The target is the bacterial quinol monooxygenase YgiN: MTNATAPSTRPEGLATMPGPIPFAKQPSEARHDGAIVTGKNREDGREAFYIHIEAKPGRGDGIVQMLRDIYGCVLDEPATGPWLGVRYSERVFGIFESFPNIAGRHAHVAGGGGDIFRDNARMNDILLQPAHVYRLDVLLNKADIGK

The starting nanobody, numbered sequentially along its chain: EVQLVESGGGLVQPGGSLRLSCAASGFTFSDYAMYWVRQAPGKGLEWVATINRKGSYKYYVDSVKGRFTISRDNAKKSLYLQMNSLRAEDTAVYYCARDKRTRGAFSPNLFDFLYRGQGTLVTVSS

All structures and binding effects here are computed, not measured.

## Variant 1

Problem: Does predicted binding get worse or better with three CDR3 substitutions, T to V at position 102, R to T at position 103 and P to V at position 108?

Solution: Worse, most likely. Neither the starting design nor this variant is placed on the target with confidence, so contacts cannot explain the drop or single out a substitution. The starting design remains the parent.

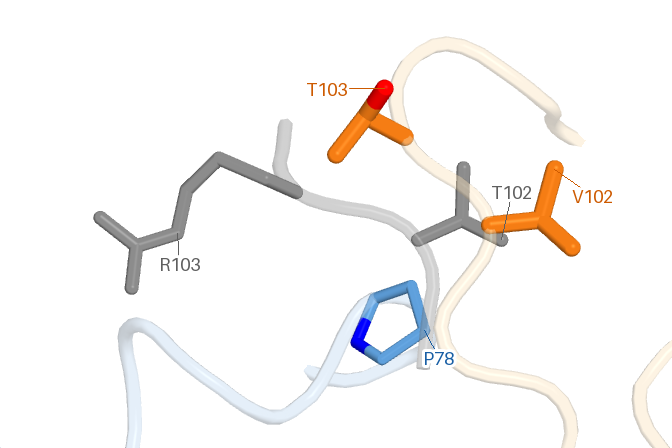
R to T at position 103 and T to V at position 102 near target P78, with the old binder laid onto the new pose (old side chains gray, new ones orange, target residues blue). The close-ups each come from a single predicted structure, whose polar contacts are dashed; the description keeps to bonds found in a majority of the models.

## Variant 2

Problem: Gain, loss or no change from F to V at position 106, in CDR3?

Solution: A predicted gain. The binder now takes a credible pose, with V106 just grazing target P78. Perhaps the compact valine fits beside this target loop more easily than a phenyl ring. This variant becomes the parent.

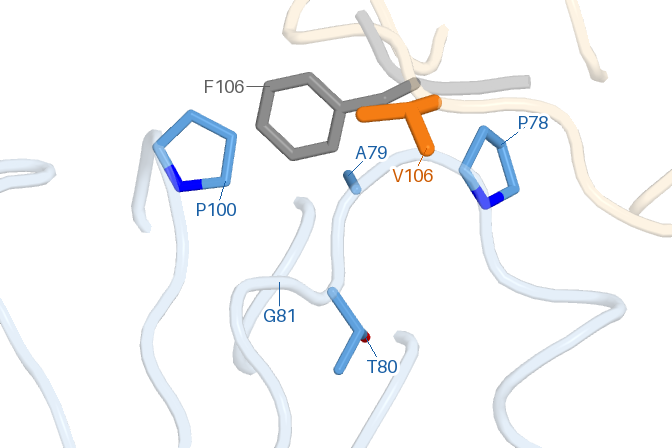
F to V at position 106, with target P78, A79, T80, G81 and P100.

## Variant 3

Problem: With P to V at position 108, in CDR3, is the variant expected to bind less well than the parent?

Solution: Yes, far less well. The parent's P108 rests against target P100 and makes a backbone hydrogen bond to target N101, whereas the variant has no reliable pose. A beta-branched valine may disfavor a turn that proline accommodates. The parent stays.

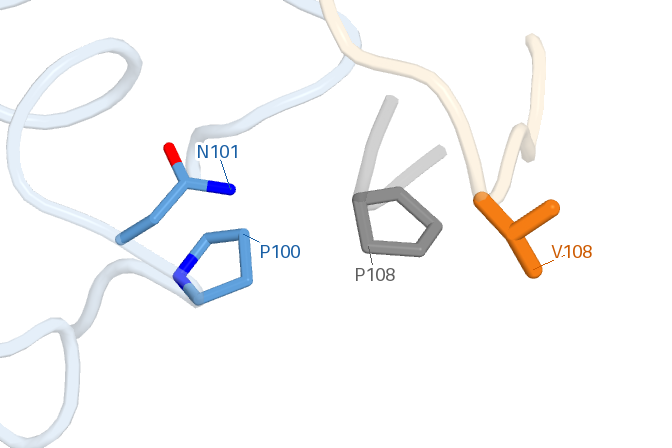
P to V at position 108, laid onto the parent's pose beside target P100 and N101.

## Variant 4

Problem: Would substituting N to F at position 52, in CDR2, improve our binder?

Solution: No, a large setback is predicted. Binder N52 lies against target A110 and hydrogen-bonds to target D115. Phenylalanine is bulkier and cannot make that bond, which may be why no convincing pose remains. N52 is kept.

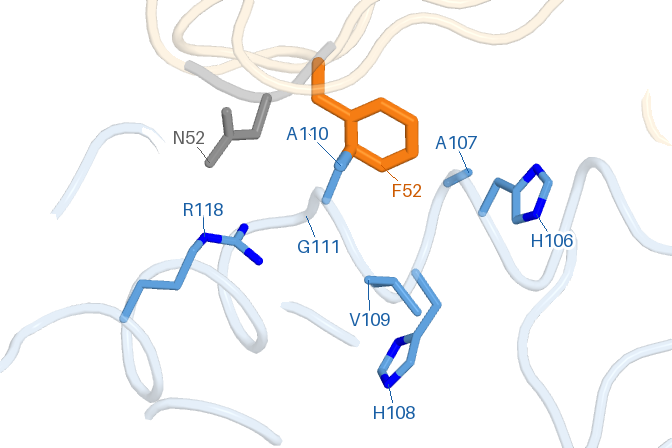
N to F at position 52, with target H106 through G111 and R118.

## Variant 5

Problem: What does A to G at position 105, in CDR3, do to the strength of the complex?

Solution: It is predicted to weaken it greatly. Binder A105 only brushes target L75, E77 and P78, yet with glycine the pose becomes uncertain. Such light contacts hardly explain the loss, though glycine may loosen the loop. The parent is unchanged.

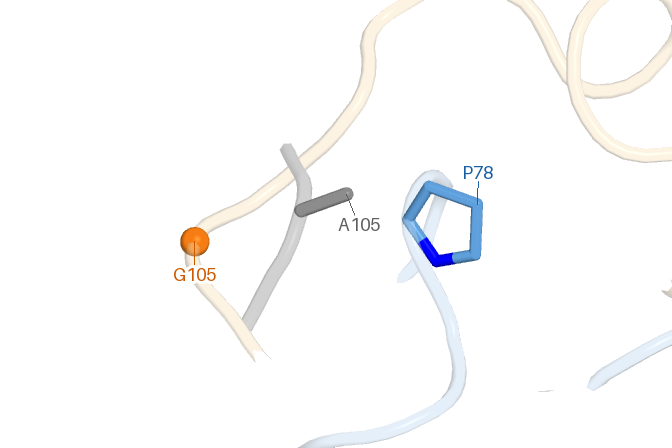
A to G at position 105, laid onto the parent's pose near target P78.

## Variant 6

Problem: Does combining T to I at position 50 (CDR2), D to G at position 99 and F to Y at position 113 (both CDR3) reduce affinity?

Solution: No, predicted affinity rises sharply. Where binder T50 grazes target H106 and A110, the larger, nonpolar I50 nestles against H106 and A107 on that helix. Binder D99 has no stable contact, while G99 lightly touches target D76 and P78, so removing a negative charge near D76 may help. Either ring at binder position 113 sits against target P78.

The pose also shifts. Binder Y59 gains packing against target A103. Binder R101 trades its packing against target D76 for L75 and takes over a hydrogen bond to the target's G72 backbone from binder R103, which also loses its salt bridge with D76. This comparison alone cannot divide the credit, and all three substitutions enter the new parent.

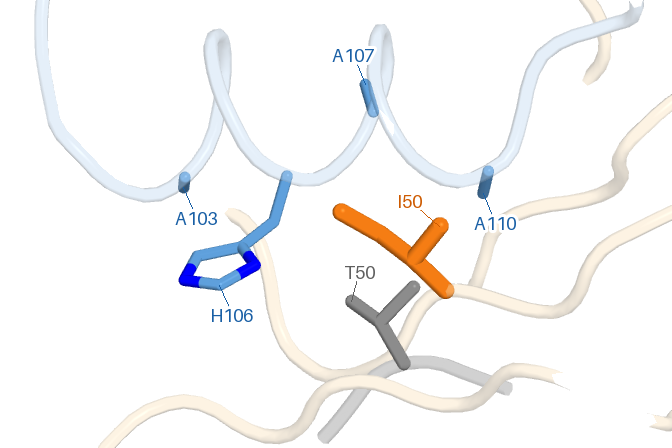
T to I at position 50, with target A103, H106, A107 and A110.

## Variant 7

Problem: Does predicted binding get worse or better with K to T at position 58, in CDR2?

Solution: Most likely neither. Lysine and threonine both lack a lasting target contact here, which probably explains why the charge matters little. The parent keeps K58.

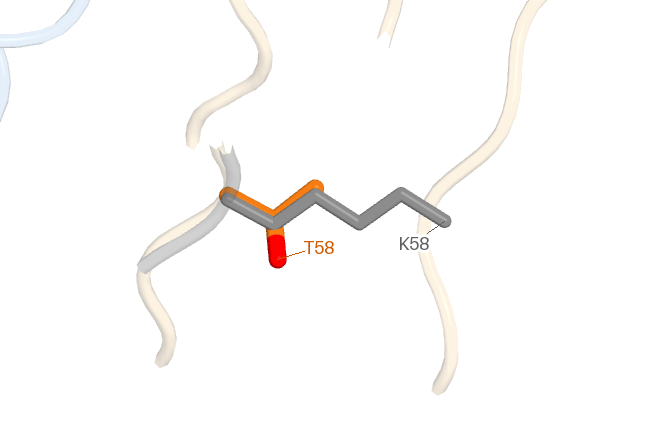
K to T at position 58, with no target residue close enough to draw.

## Variant 8

Problem: Gain, loss or no change from T to V at position 102, in CDR3, on its own?

Solution: Essentially no predicted change. Both residues hydrogen-bond to target L75 backbone to backbone, so the threonine hydroxyl appears dispensable. The substitution is not carried forward.

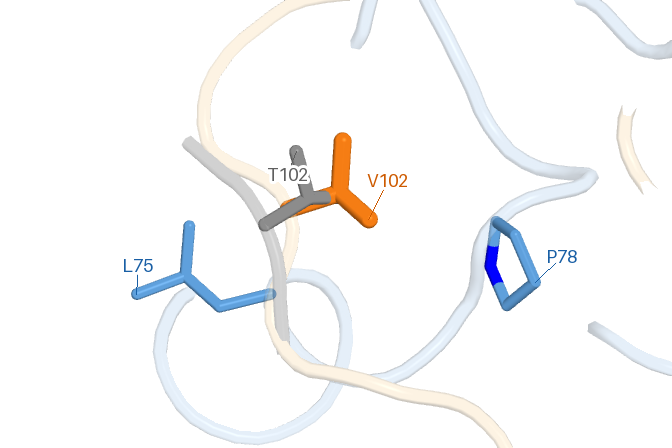
T to V at position 102, with target L75 and P78.

## Variant 9

Problem: With S to K at position 30 (CDR1), Y to H at position 59 (CDR2) and Y to W at position 113 (CDR3), is the variant expected to bind less well than the parent?

Solution: Yes, much less well. Binder Y59 lies against target I102, A103 and H106, but the pose shifts and H59 instead hydrogen-bonds to target Q65 and D69. Binder W113 loses the contact that Y113 makes with target P78, and position 30 has no consistent contact either way. Binder Y35 and I50 also lose their packing against the target helix at H106 and A107. The new polar contacts apparently cannot replace so much packing, although no single substitution can be blamed. The parent stays.

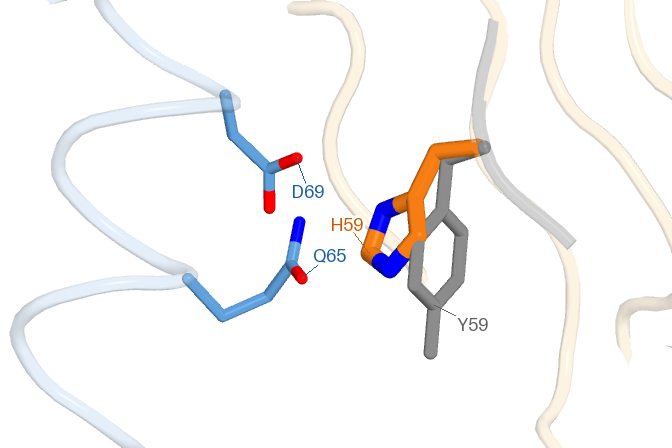
Y to H at position 59 near target Q65 and D69, with the old binder laid onto the new pose.

## Variant 10

Problem: Would substituting P to G at position 108, in CDR3, improve our binder?

Solution: Yes, an improvement is predicted. In the current pose, neither P108 nor G108 keeps in touch with the target, so contacts do not explain it. Glycine readily adopts turn conformations that valine resists, and it may let CDR3 settle better than proline does. This variant becomes the parent.

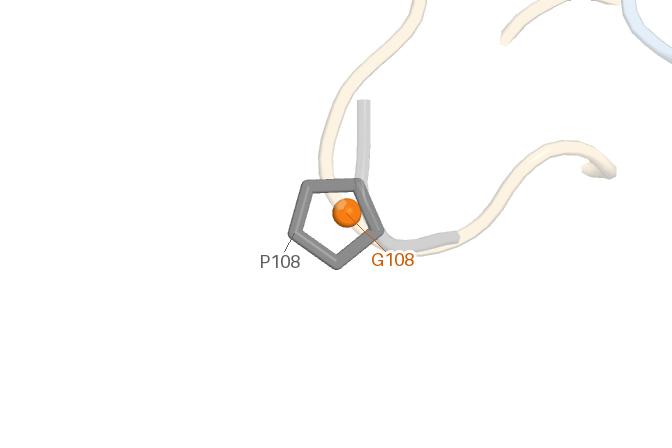
P to G at position 108, with no target residue near enough to show.

## Variant 11

Problem: What does Y to S at position 57, in CDR2, do to the strength of the complex?

Solution: It greatly weakens the modelled complex. Binder Y57 hydrogen-bonds to target H106 and presses against target V109, A110 and R118. Serine keeps a hydroxyl but presumably lacks the reach and surface for these jobs, and the variant finds no dependable pose. Y57 is retained.

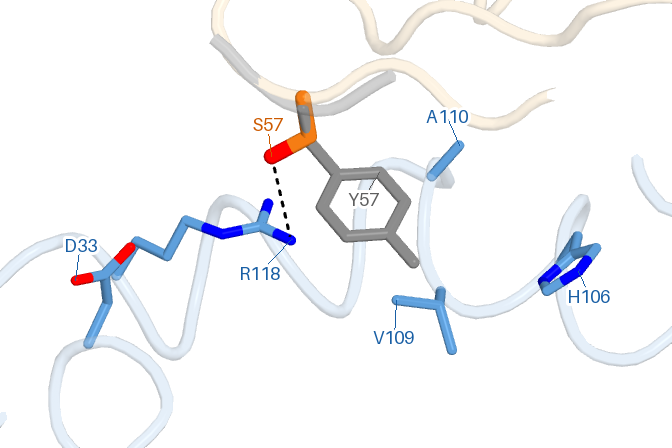
Y to S at position 57, with target D33, H106, V109, A110 and R118.

## Variant 12

Problem: Does A to V at position 33, in CDR1, reduce the binder's affinity?

Solution: Yes, computed affinity falls steeply. Binder A33 sits against target A110, whereas V33 meets target G111 instead. Such small target residues allow a close approach, which may leave no room for two extra methyl groups. The parent keeps A33.

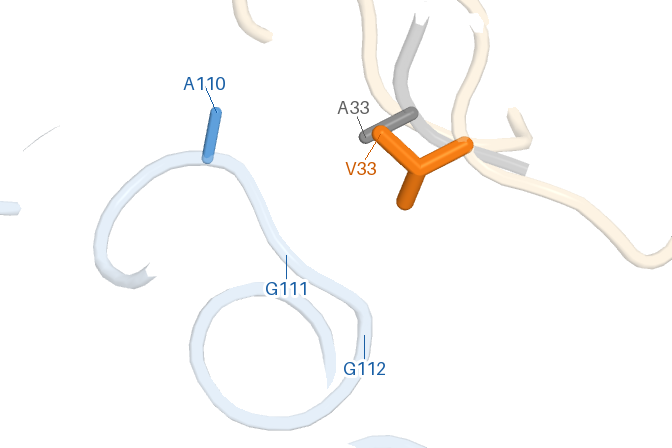
A to V at position 33, with target A110, G111 and G112.

## Variant 13

Problem: Does predicted binding get worse or better with I to T at position 50, S to N at position 56 (both CDR2) and V to R at position 106 (CDR3)?

Solution: Far worse, most likely. Binder T50 contacts target A110 instead of H106 and A107, and N56 loses the faint touch of S56 on target R118. Binder R106 keeps valine's contact with target P78 and adds a hydrogen bond to its backbone. Lost helix packing may outweigh that bond, but this variant cannot separate the effects. None of the three is kept.

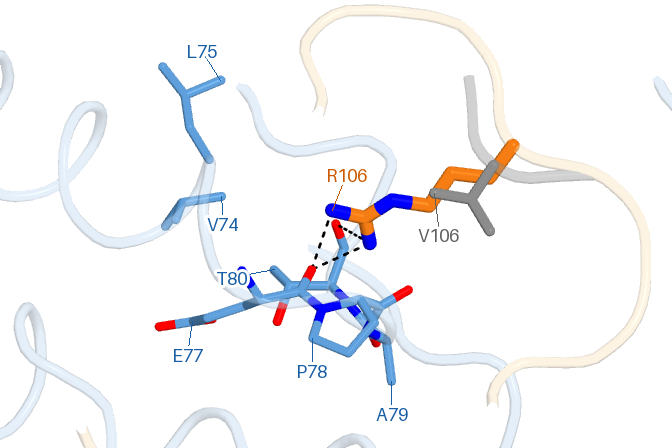
V to R at position 106, with target V74, L75 and E77 through T80.

## Variant 14

Problem: Gain, loss or no change from N to F at position 52, in CDR2 of the current parent?

Solution: A large predicted loss. Binder N52 still contacts target A110 and hydrogen-bonds to target D115, and phenylalanine again leaves the pose unresolved. Gains elsewhere do not seem to make this polar contact expendable, so N52 stays.

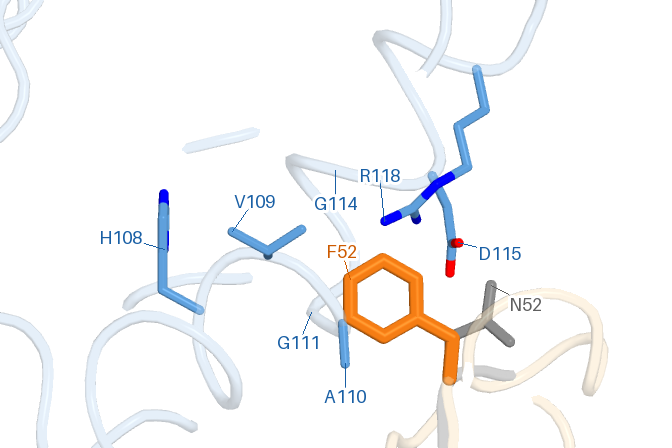
N to F at position 52, laid onto the parent's pose near target A110, G111, D115 and R118.

## Variant 15

Problem: With only I to T at position 50, in CDR2, is the variant expected to bind less well than the parent?

Solution: Yes, far less well. Binder position 50 again trades target H106 and A107 for A110, and a new contact between framework W47 and target A107 does not compensate. This reversal isolates I50 as an important contributor, probably because its larger hydrophobic side chain fills the space against the helix. The parent keeps I50.

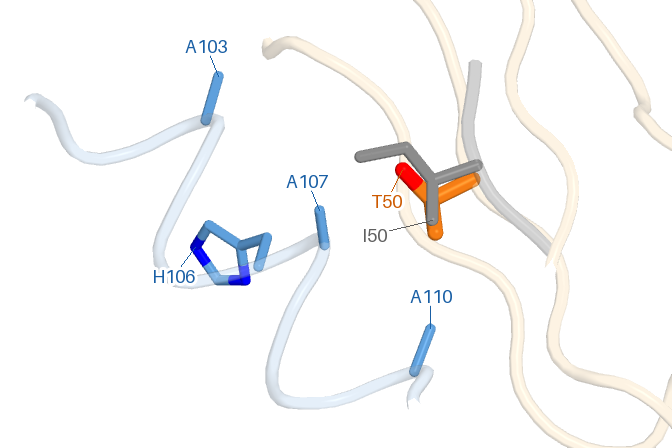
I to T at position 50, with target A103, H106, A107 and A110.

## Variant 16

Problem: Would substituting N to Y at position 52, in CDR2, improve our binder?

Solution: No, the prediction is a major setback. Like N52, binder Y52 contacts target A110 and hydrogen-bonds to target D115. It even adds packing against D115 and a hydrogen bond to target R118, but binder Y57 loses its own packing against R118. Since phenylalanine also fares badly, ring bulk may be the shared problem, with or without a hydrogen bond. The parent stands.

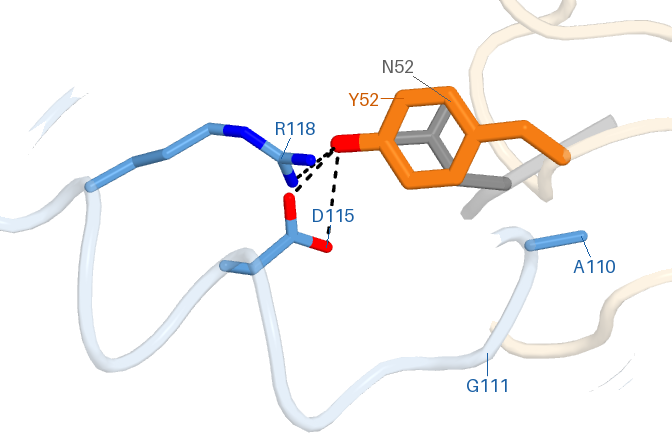
N to Y at position 52, with target A110, G111, D115 and R118.

## What the target wants

The best design is variant 10: EVQLVESGGGLVQPGGSLRLSCAASGFTFSDYAMYWVRQAPGKGLEWVAIINRKGSYKYYVDSVKGRFTISRDNAKKSLYLQMNSLRAEDTAVYYCARGKRTRGAVSGNLFDYLYRGQGTLVTVSS

It carries T to I at position 50, D to G at position 99, F to V at position 106, P to G at position 108 and F to Y at position 113. Its interface is modelled with confidence, and it is predicted to bind far better than the starting design.

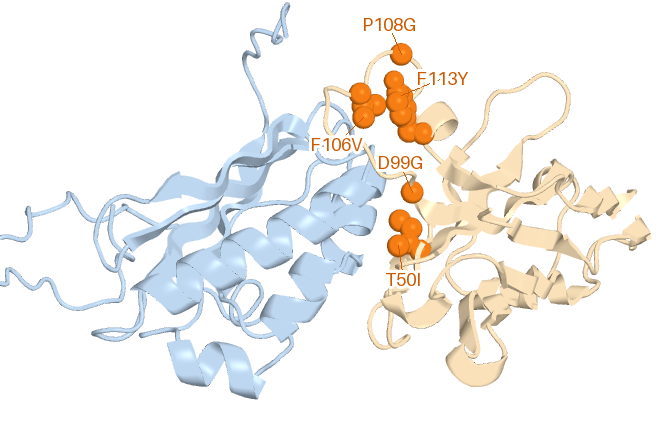
The whole final complex, with the target pale blue, the binder pale orange and side chains that differ from the start as orange spheres.

The predictions favor a close fit along the target's largely helical stretch from A103 to R118. That means a small binder residue at position 33, hydrophobic isoleucine at 50, compact, polar asparagine at 52, and a tyrosine at 57 that both packs and hydrogen-bonds. Binder Y35, W47 and Y59 add aromatic packing, and R53 forms a salt bridge with target D115, although none of these four is tested alone.

CDR3 covers a second patch. Binder R101 forms a salt bridge with target D76 and a hydrogen bond to the target's G72 backbone, while position 102 holds target L75 through its backbone and accepts threonine or valine. Binder V106, Y113 and L114 supply nonpolar surface around target P78. Within this binder loop, the predictions prefer alanine to glycine at 105, valine to phenylalanine at 106, and glycine at 108.

They argue against aromatic rings at binder position 52, valine at 33 or 108, threonine at 50 and serine at 57. More broadly, they favor preserving snug packing over adding hydrogen bonds at its expense.